# Substitutions in a nanobody against a DUF4296 domain-containing protein

The target is a DUF4296 domain-containing protein from the Bacteroidota/Chlorobiota group.

Target sequence: MRIFLIIFSTLLFGCSKQKPVLSQADREFASIMVEVYLANGLANQLKNGNRDSFRNVLVYDILKNNDLDTMTFNRQIKKFEQNPEKFKLLYDTINRRLEVLRGNK

Starting nanobody, numbered sequentially like the target: QVQLVESGGGSVQPGGSLRLSCVVSGYTSSIRIIGWFRQVPGKGLEWVSGIRVPDGTTYYADSVKGRFTISQDNAKNTVYLQMNSLKPEDTAMYYCAAITGKTRIRSLPQYWGKGTQVTVSS

Folding the sequences together gives this model.
């Protein structure tokens, strides 16, 4: 009983390392998403009908700089949508970075 | 830092042509996109055309597609905007702008020229 309880407690803390965390690839994807949100914000400052065309230019450049095409980018989004805990962590990370950039703390 | 200098503006009649130049200097290796924007007094800034510097991919607003051609001469660090079939609606101050690989910009592109005036009128 005592040996089992000690081992069980140690294993429980070891198992807590299974909590979802953002991998390096996930953090890189978060950075790409921050750039995409900034590109949308930049394009939205234009008052006339060239807004969407300019946004698409910025987004295509962001994806090319990161060796991504649209299909791979969308596939990564769908992977996050299938993992709610990771998706929440990603979204919180993106929003936190965006708020810092907007001058909010 | 990056500096941009526009030239080639002027006055032409409708149907005429002009070629704008944007000479780029400074730390140019960081530039991703060079674009042309225009502004009519009292109206908002309008995107016109852009070129992705690393691979030469070109982009045009629908209002200028087929009439304007953007190109680059990397040996001269210059971007050109050939403007054909000019209309009175093309009258504006034209600005060259650069977007760098640093992505922390919250608003318009980081580096801007002072502009060159294009006037299309009879």
């Amino acid at each position: 009983m005592r040996i089992f309880l000690i081992i069980f407690s140690t294993l429980l803390f070891g198992c807590s390392k299974q909590k979802p965390v953002l991998s390096q690839a996930d953090r890189e994807f978060a950075s790409i998403m921050v750039e995409v949100y900034l590109a949308n914000g930049l394009a939205n400052q234009l008052k006339n009908g060239n807004r969407d065309s300019f946004r698409n230019v910025l987004v295509y450049d962001i994806l090319k700089n990161n060796d991504l095409d649209t299909m791979t980018f969308n596939r990564q989004i769908k992977k996050f949508e299938q993992n709610p805990e990771k998706f929440k962590l990603l979204y919180d990370t993106i929003n936190r970075r965006l708020e810092v950039l907007r001058g909010n703390k | 830092q990056v500096q941009l200098v526009e030239s080639g503006g002027g006055s032409v009649q409708p149907g005429g042509s002009l070629r704008l130049s944007c000479v780029v200097s400074g730390y140019t290796s960081s530039i991703r996109i060079i674009g042309w924007f225009r502004q009519v007094p009292g109206k908002g800034l309008e995107w016109v055309s852009g070129i992705r510097v690393p691979d030469g991919t070109t982009y045009y607003a629908d209002s200028v597609k087929g009439r304007f051609t953007i190109s680059q001469d990397n040996a001269k660090n210059t971007v050109y905007l050939q403007m054909n079939s000019l209309k009175p609606e093309d009258t504006a101050m034209y600005y060259c702008a650069a977007i760098t690989g640093k992505t922390r910009i919250r608003s318009l592109p980081q580096y801007w020229g002072k502009g060159t005036q294009v006037t299309v009128s009879s």

All structures and outcomes are computed: each verdict reflects how a modelled interface is rated, with nothing measured experimentally.

## Ser107 to Asp

With the starting nanobody as the baseline, what does changing CDR3 Ser107 to Asp do?

Prediction: The mutant ranks about the same, so the baseline stays. Serine only brushes target Leu42 and Gln45, and aspartate finds no lasting partner, so little seems to be lost.

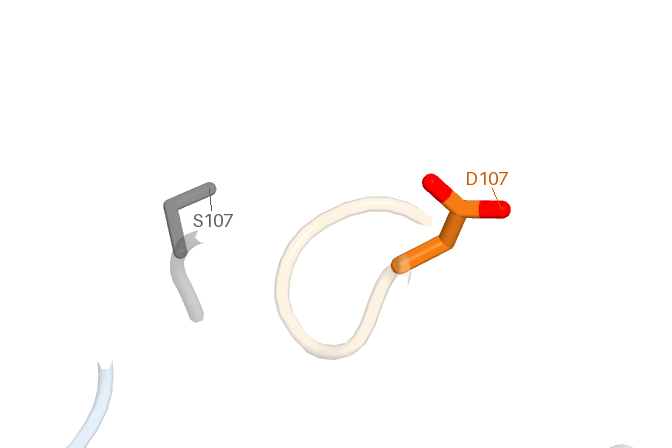
Ser107 to Asp, with the old binder overlaid on the new pose: old side chain gray, new orange, and no target residue (blue elsewhere) near enough to draw. Only one of the repeated predictions is pictured each time, with dashes for its possible hydrogen bonds; a bond that most other predictions lack is treated as absent in the text.

## Arg32 to Tyr

How does changing CDR1 Arg32 to Tyr fare?

Prediction: It ranks worse and is dropped. Arginine forms a salt bridge with target Asp61 and lies against target Asn65, hydrogen-bonding to it. The mutant cannot be placed confidently, perhaps because a neutral ring cannot replace that charge pairing.

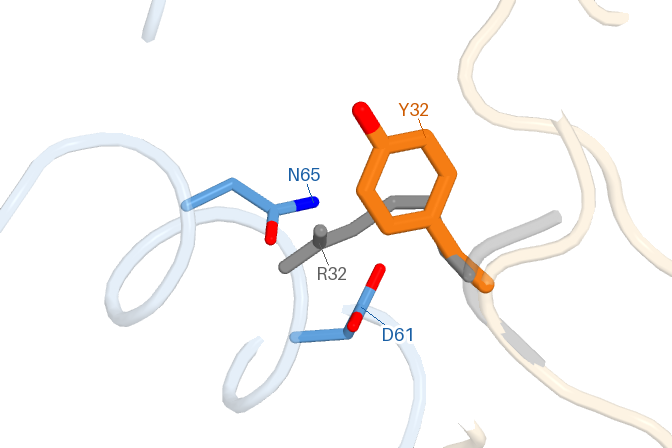
Arg32 to Tyr, with target Asp61 and Asn65.

## Thr57 to Leu

What follows from changing CDR2 Thr57 to Leu?

Prediction: The ranking hardly moves, and the baseline stands. Either side chain just grazes target Lys64. Binder Ile99 gains contact with target Leu58, without evident benefit.

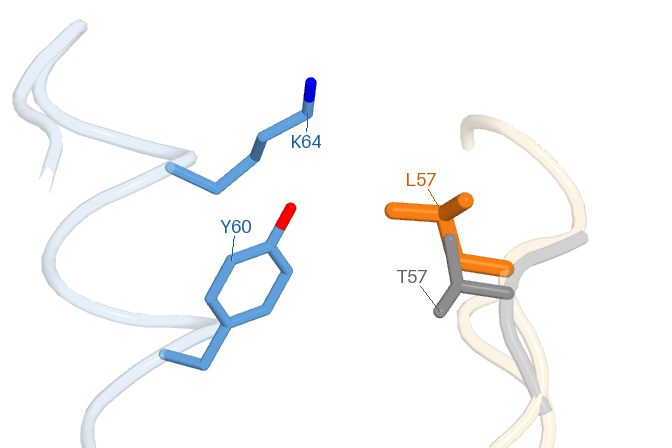
Thr57 to Leu, with target Tyr60 and Lys64.

## Arg32 to Leu and Ile33 to Pro

What if CDR1 takes both Arg32 to Leu and Ile33 to Pro?

Prediction: The pair is predicted to be harmful and is discarded. In the baseline, both residues contact target Asp61, while the mutant's placement is uncertain. Leucine removes a charge and proline may distort the loop, but their effects cannot be separated.

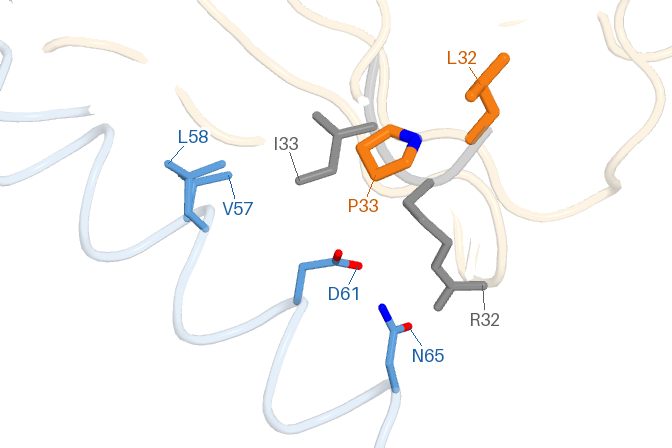
Arg32 to Leu and Ile33 to Pro, overlaid on the earlier pose, with target Val57, Leu58, Asp61 and Asn65.

## Tyr59 to Trp and Leu108 to Met

How do Tyr59 to Trp in CDR2 and Leu108 to Met in CDR3 fare together?

Prediction: They rank about level with the baseline and are not kept. Tryptophan still rests on target Val57 and Tyr60, and methionine on target Leu42. Changes elsewhere may offset one another: binder Trp47 gains a hydrogen bond to target Ser53, for instance, while binder Asp55 loses its salt bridge to target Lys64.

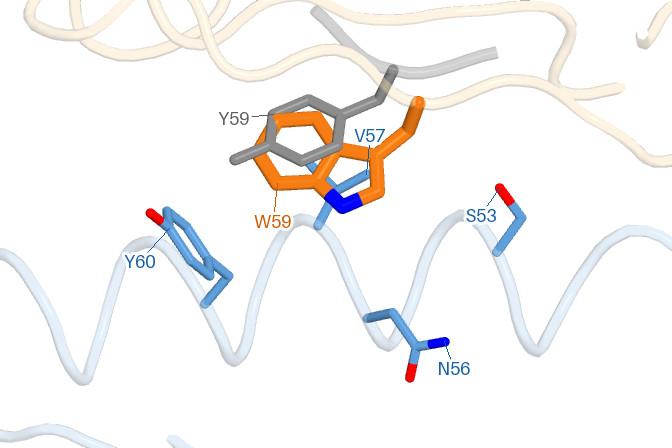
Tyr59 to Trp, with target Ser53, Asn56, Val57 and Tyr60.

## Arg52 to Leu

What is the effect of changing CDR2 Arg52 to Leu?

Prediction: This mutant ranks lower, so arginine stays. Arg52 lies against target Asp61 and Lys64, forming a salt bridge with the aspartate. Leucine yields no reliable placement, suggesting that the bridge outweighs any repulsion from the lysine.

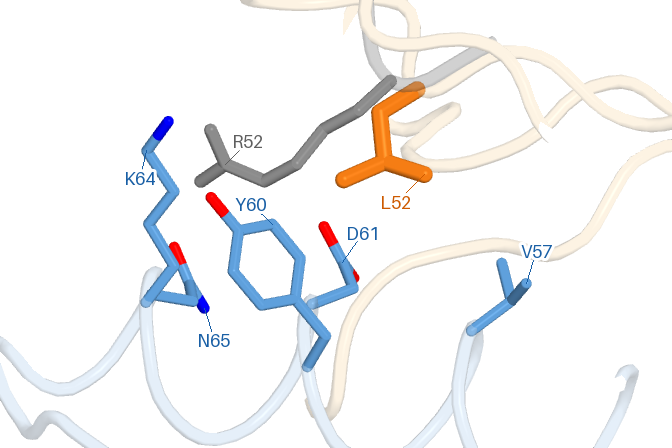
Arg52 to Leu, with target Val57, Tyr60, Asp61, Lys64 and Asn65.

## Ser107 to Asn

Does changing CDR3 Ser107 to Asn matter?

Prediction: The substitution is predicted to be harmless, but is not adopted. The amide gives up serine's faint contacts with target Leu42 and Gln45. Binder Arg32 settles against target Asp61, with no clear payoff.

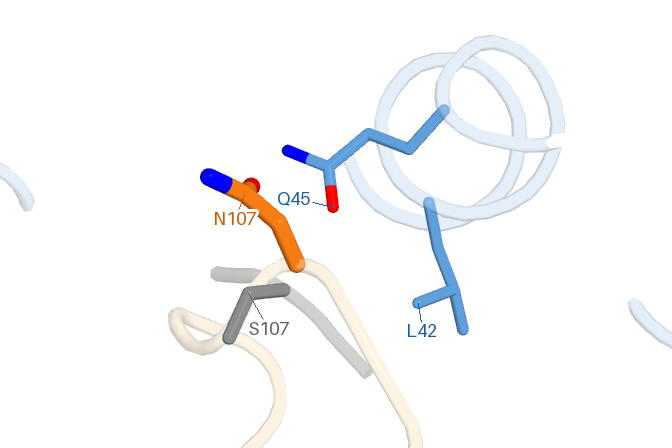
Ser107 to Asn, with target Leu42 and Gln45.

## Pro109 to Asn

What happens on changing CDR3 Pro109 to Asn?

Prediction: The mutant ranks far better and becomes the baseline. Proline only skims target Leu42, and asparagine has no stable target contact, so direct interactions do not explain the gain.

The binder does shift on the target. Its Arg32 leaves target Asn65, gains a salt bridge with target Glu35 and packs against target Asp61. Its Ile33 reaches target Leu58, and its Arg52 moves away from the like charge of target Lys64. Removing proline's backbone constraint may permit this fit.

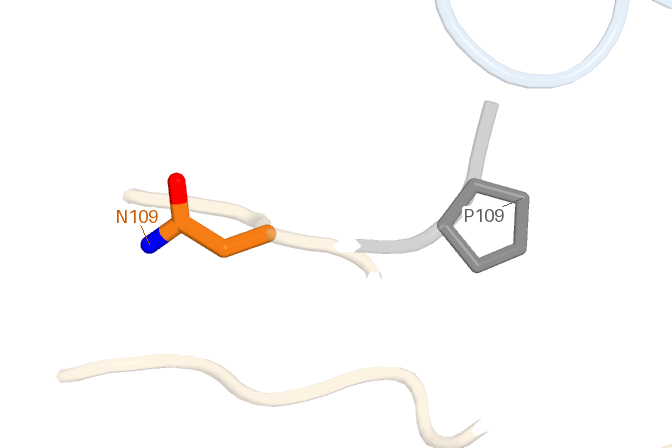
Pro109 to Asn, with the old binder overlaid on the new pose and no target residue near enough to draw.

## Ile99 to Val and Thr103 to Lys

What comes of pairing Ile99 to Val with Thr103 to Lys in CDR3?

Prediction: The pair ranks higher, and both substitutions join the baseline. The smaller valine keeps isoleucine's hydrophobic contacts with target Leu42 and Leu58. Lysine just reaches target Asn65, whereas threonine has no regular partner. These small differences do not clearly explain the gain, and neither substitution can be credited alone.

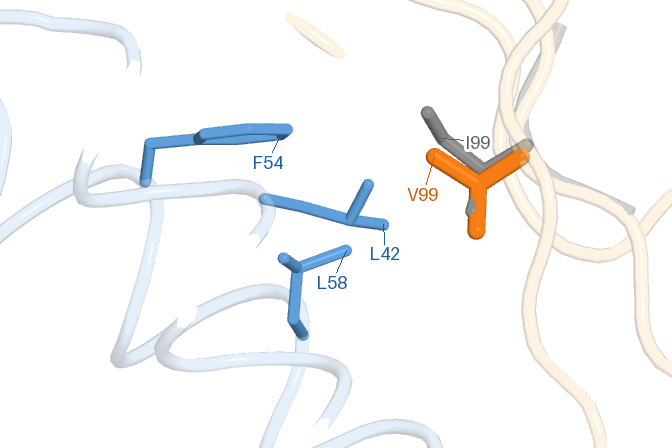
Ile99 to Val, with target Leu42, Phe54 and Leu58.

## Lys102 to Thr and Ser107 to Asp

How does this baseline respond to Lys102 to Thr plus Ser107 to Asp in CDR3?

Prediction: The mutant ranks worse and is set aside. Binder position 102 has no persistent target contact either way. Ser107 grazes target Leu38 and Leu101, while Asp107 rests on that Leu101 and forms a salt bridge with target Lys105. Binder Lys103 also packs against target Asn65. These gains leave the decline unexplained: an added salt bridge does not guarantee a better rank.

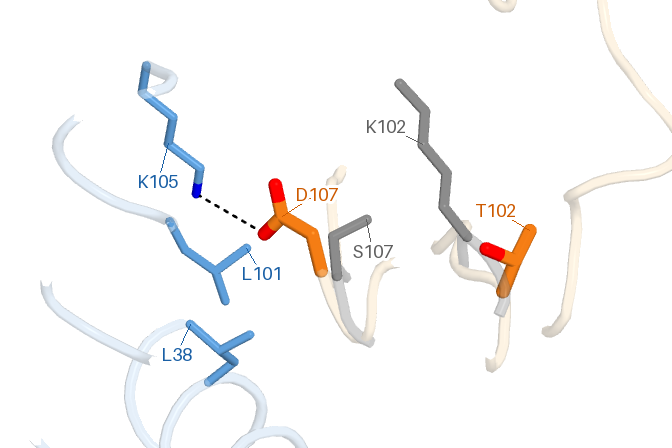
Ser107 to Asp and Lys102 to Thr, with target Leu38, Leu101 and Lys105.

## Ser107 to Asp and Gln110 to Ile

What about Ser107 to Asp alongside Gln110 to Ile, also in CDR3?

Prediction: There is little change in rank, and neither is retained. Here Asp107, like serine, only skims target Leu38 and Leu101. Ile110 keeps glutamine's contact with target Leu42 but loses its hydrogen bond to target Gln45. Binder Leu108 takes over from Val99 in touching that leucine.

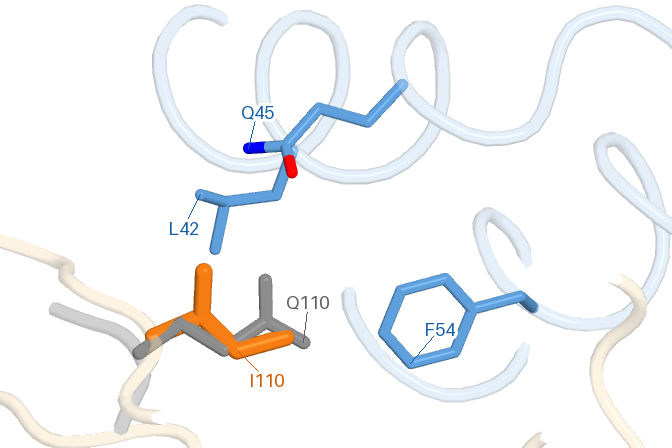
Gln110 to Ile, with target Leu42, Gln45 and Phe54.

## Gln110 to Ile

What does Gln110 to Ile do alone?

Prediction: It ranks much like the baseline, which keeps glutamine. Again the hydrogen bond to target Gln45 disappears, and target Leu42 trades binder Val99 for Leu108. That bond appears dispensable, or nonpolar packing compensates for it.

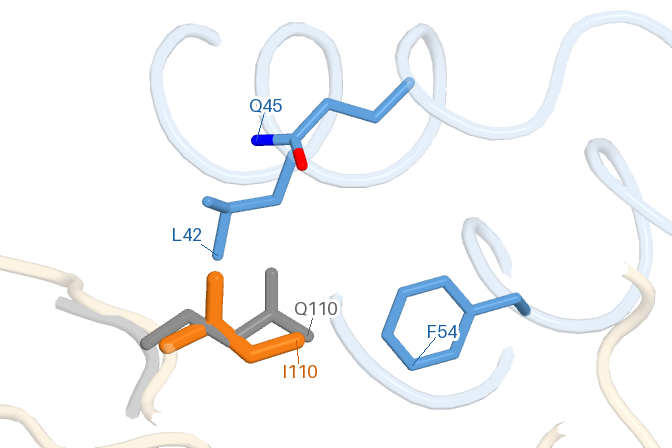
Gln110 to Ile, with target Leu42, Gln45 and Phe54.

## Ile33 to Val and Ile105 to Thr

Where does a mutant with Ile33 to Val in CDR1 and Ile105 to Thr in CDR3 rank?

Prediction: It roughly ties with the baseline and is not carried forward. Val33 loses contact with target Val57 but holds target Leu58 and Asp61, which seems sufficient. Thr105 gives up only a glancing contact with target Leu101.

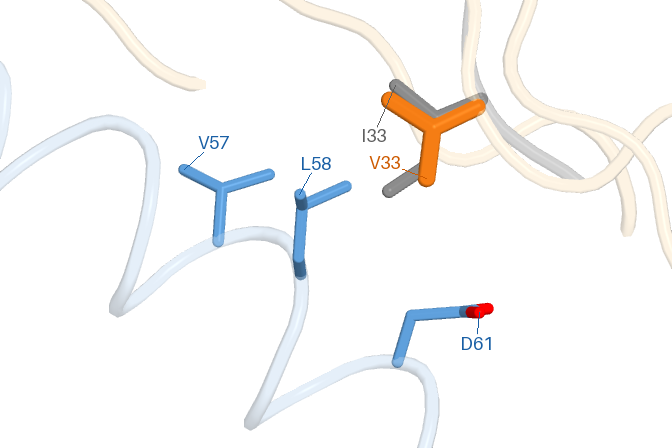
Ile33 to Val, with target Val57, Leu58 and Asp61.

## Lys102 to Thr

How does Lys102 to Thr fare by itself?

Prediction: It is predicted to be harmless, and the baseline is unchanged. Lysine has no steady partner, threonine brushes target Glu35, and binder Lys103 settles on target Asn65. The earlier decline with Ser107 to Asp may reflect the combination, though Asp107 is untested alone on this baseline.

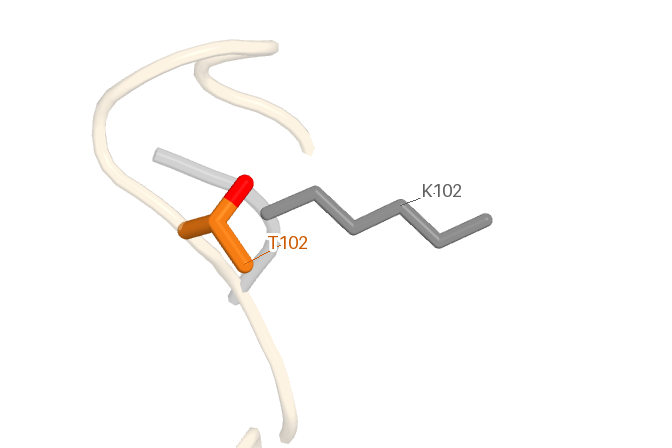
Lys102 to Thr, with no target residue near enough to draw.

## Ile105 to Thr and Gln110 to Ile

What if CDR3 combines Ile105 to Thr with Gln110 to Ile?

Prediction: The rank stays about level, and neither is adopted. Binder position 105 remains in light contact with target Leu101. Ile110 again rests on target Leu42 without bonding to target Gln45, and the same exchange of binder Val99 for Leu108 appears.

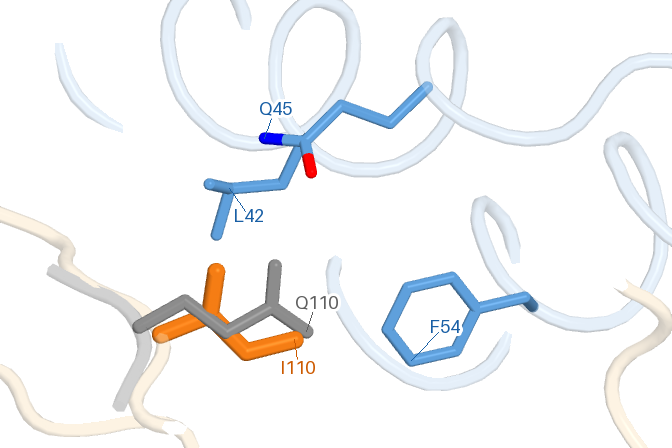
Gln110 to Ile, with target Leu42, Gln45 and Phe54.

## Ile105 to Thr

What is the effect of Ile105 to Thr on its own?

Prediction: The mutant ranks about the same, so isoleucine remains. Both residues scarcely reach target Leu101, which may be why a smaller, polar side chain is tolerated.

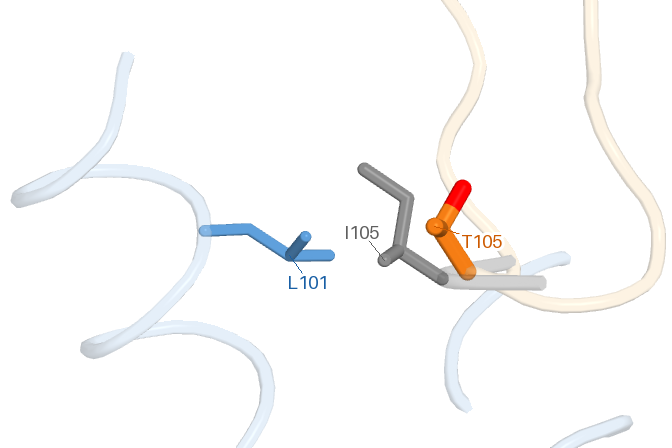
Ile105 to Thr, with target Leu101.

## Ile31 to Val

How does changing CDR1 Ile31 to Val turn out?

Prediction: The ranking is essentially unchanged, and the baseline holds. Neither residue consistently touches the target, so trimming this side chain probably costs the interface little.

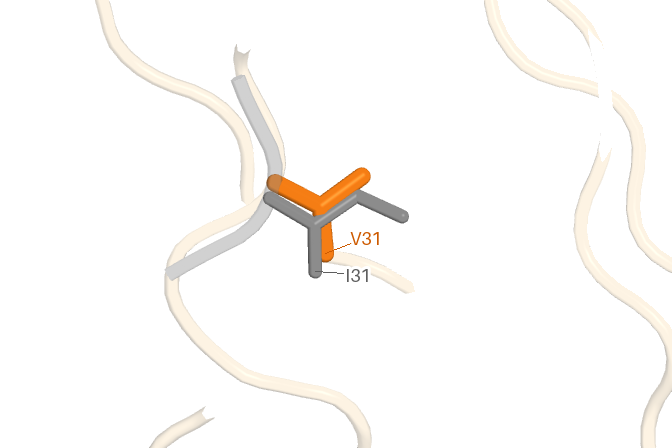
Ile31 to Val, with no target residue near enough to draw.

## The resulting design

The best design carries Ile99 to Val, Thr103 to Lys and Pro109 to Asn. It ranks far better than the start, and its interface is predicted with confidence.

Final sequence: QVQLVESGGGSVQPGGSLRLSCVVSGYTSSIRIIGWFRQVPGKGLEWVSGIRVPDGTTYYADSVKGRFTISQDNAKNTVYLQMNSLKPEDTAMYYCAAVTGKKRIRSLNQYWGKGTQVTVSS

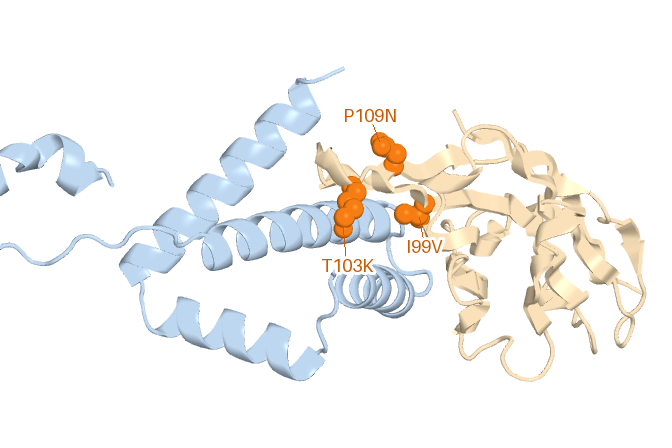
The final complex, with the target pale blue, the binder pale orange and side chains that differ from the start as orange spheres.

## What does this target want from a binder?

The predictions favor positive side chains facing the target's acidic helical residues. Binder Arg32 pairs with target Glu35 and Asp61, Arg52 with target Asp61 despite again lying near target Lys64, and Arg106 with target Glu28 and Glu35. Binder Asp55 supplies a countercharge for that lysine.

They also favor nonpolar cover for the target's hydrophobic surface: binder Ile33 on target Val57 and Leu58, Val99 on target Leu42 and Leu58, Leu108 on target Leu38 and Ala39, and an aromatic residue at 59 on target Val57 and Tyr60. Framework Phe37, Leu45 and Trp47 together cover target Leu46 and Phe54, while binder Glu46 and Trp47 hydrogen-bond to the target loop at Asn50. The roles of these framework residues, Asp55 and Arg106 rest on modelled contacts alone.

In CDR3, the predictions prefer asparagine to proline at 109, probably for the pose it allows, and favor Val99 and Lys103 as a pair. The substitutions tried at binder positions 31, 57, 102, 105, 107 and 110 bring no gain. The predictions argue against combining Thr102 with Asp107, and against trading Arg32 or Arg52 for the uncharged residues tried.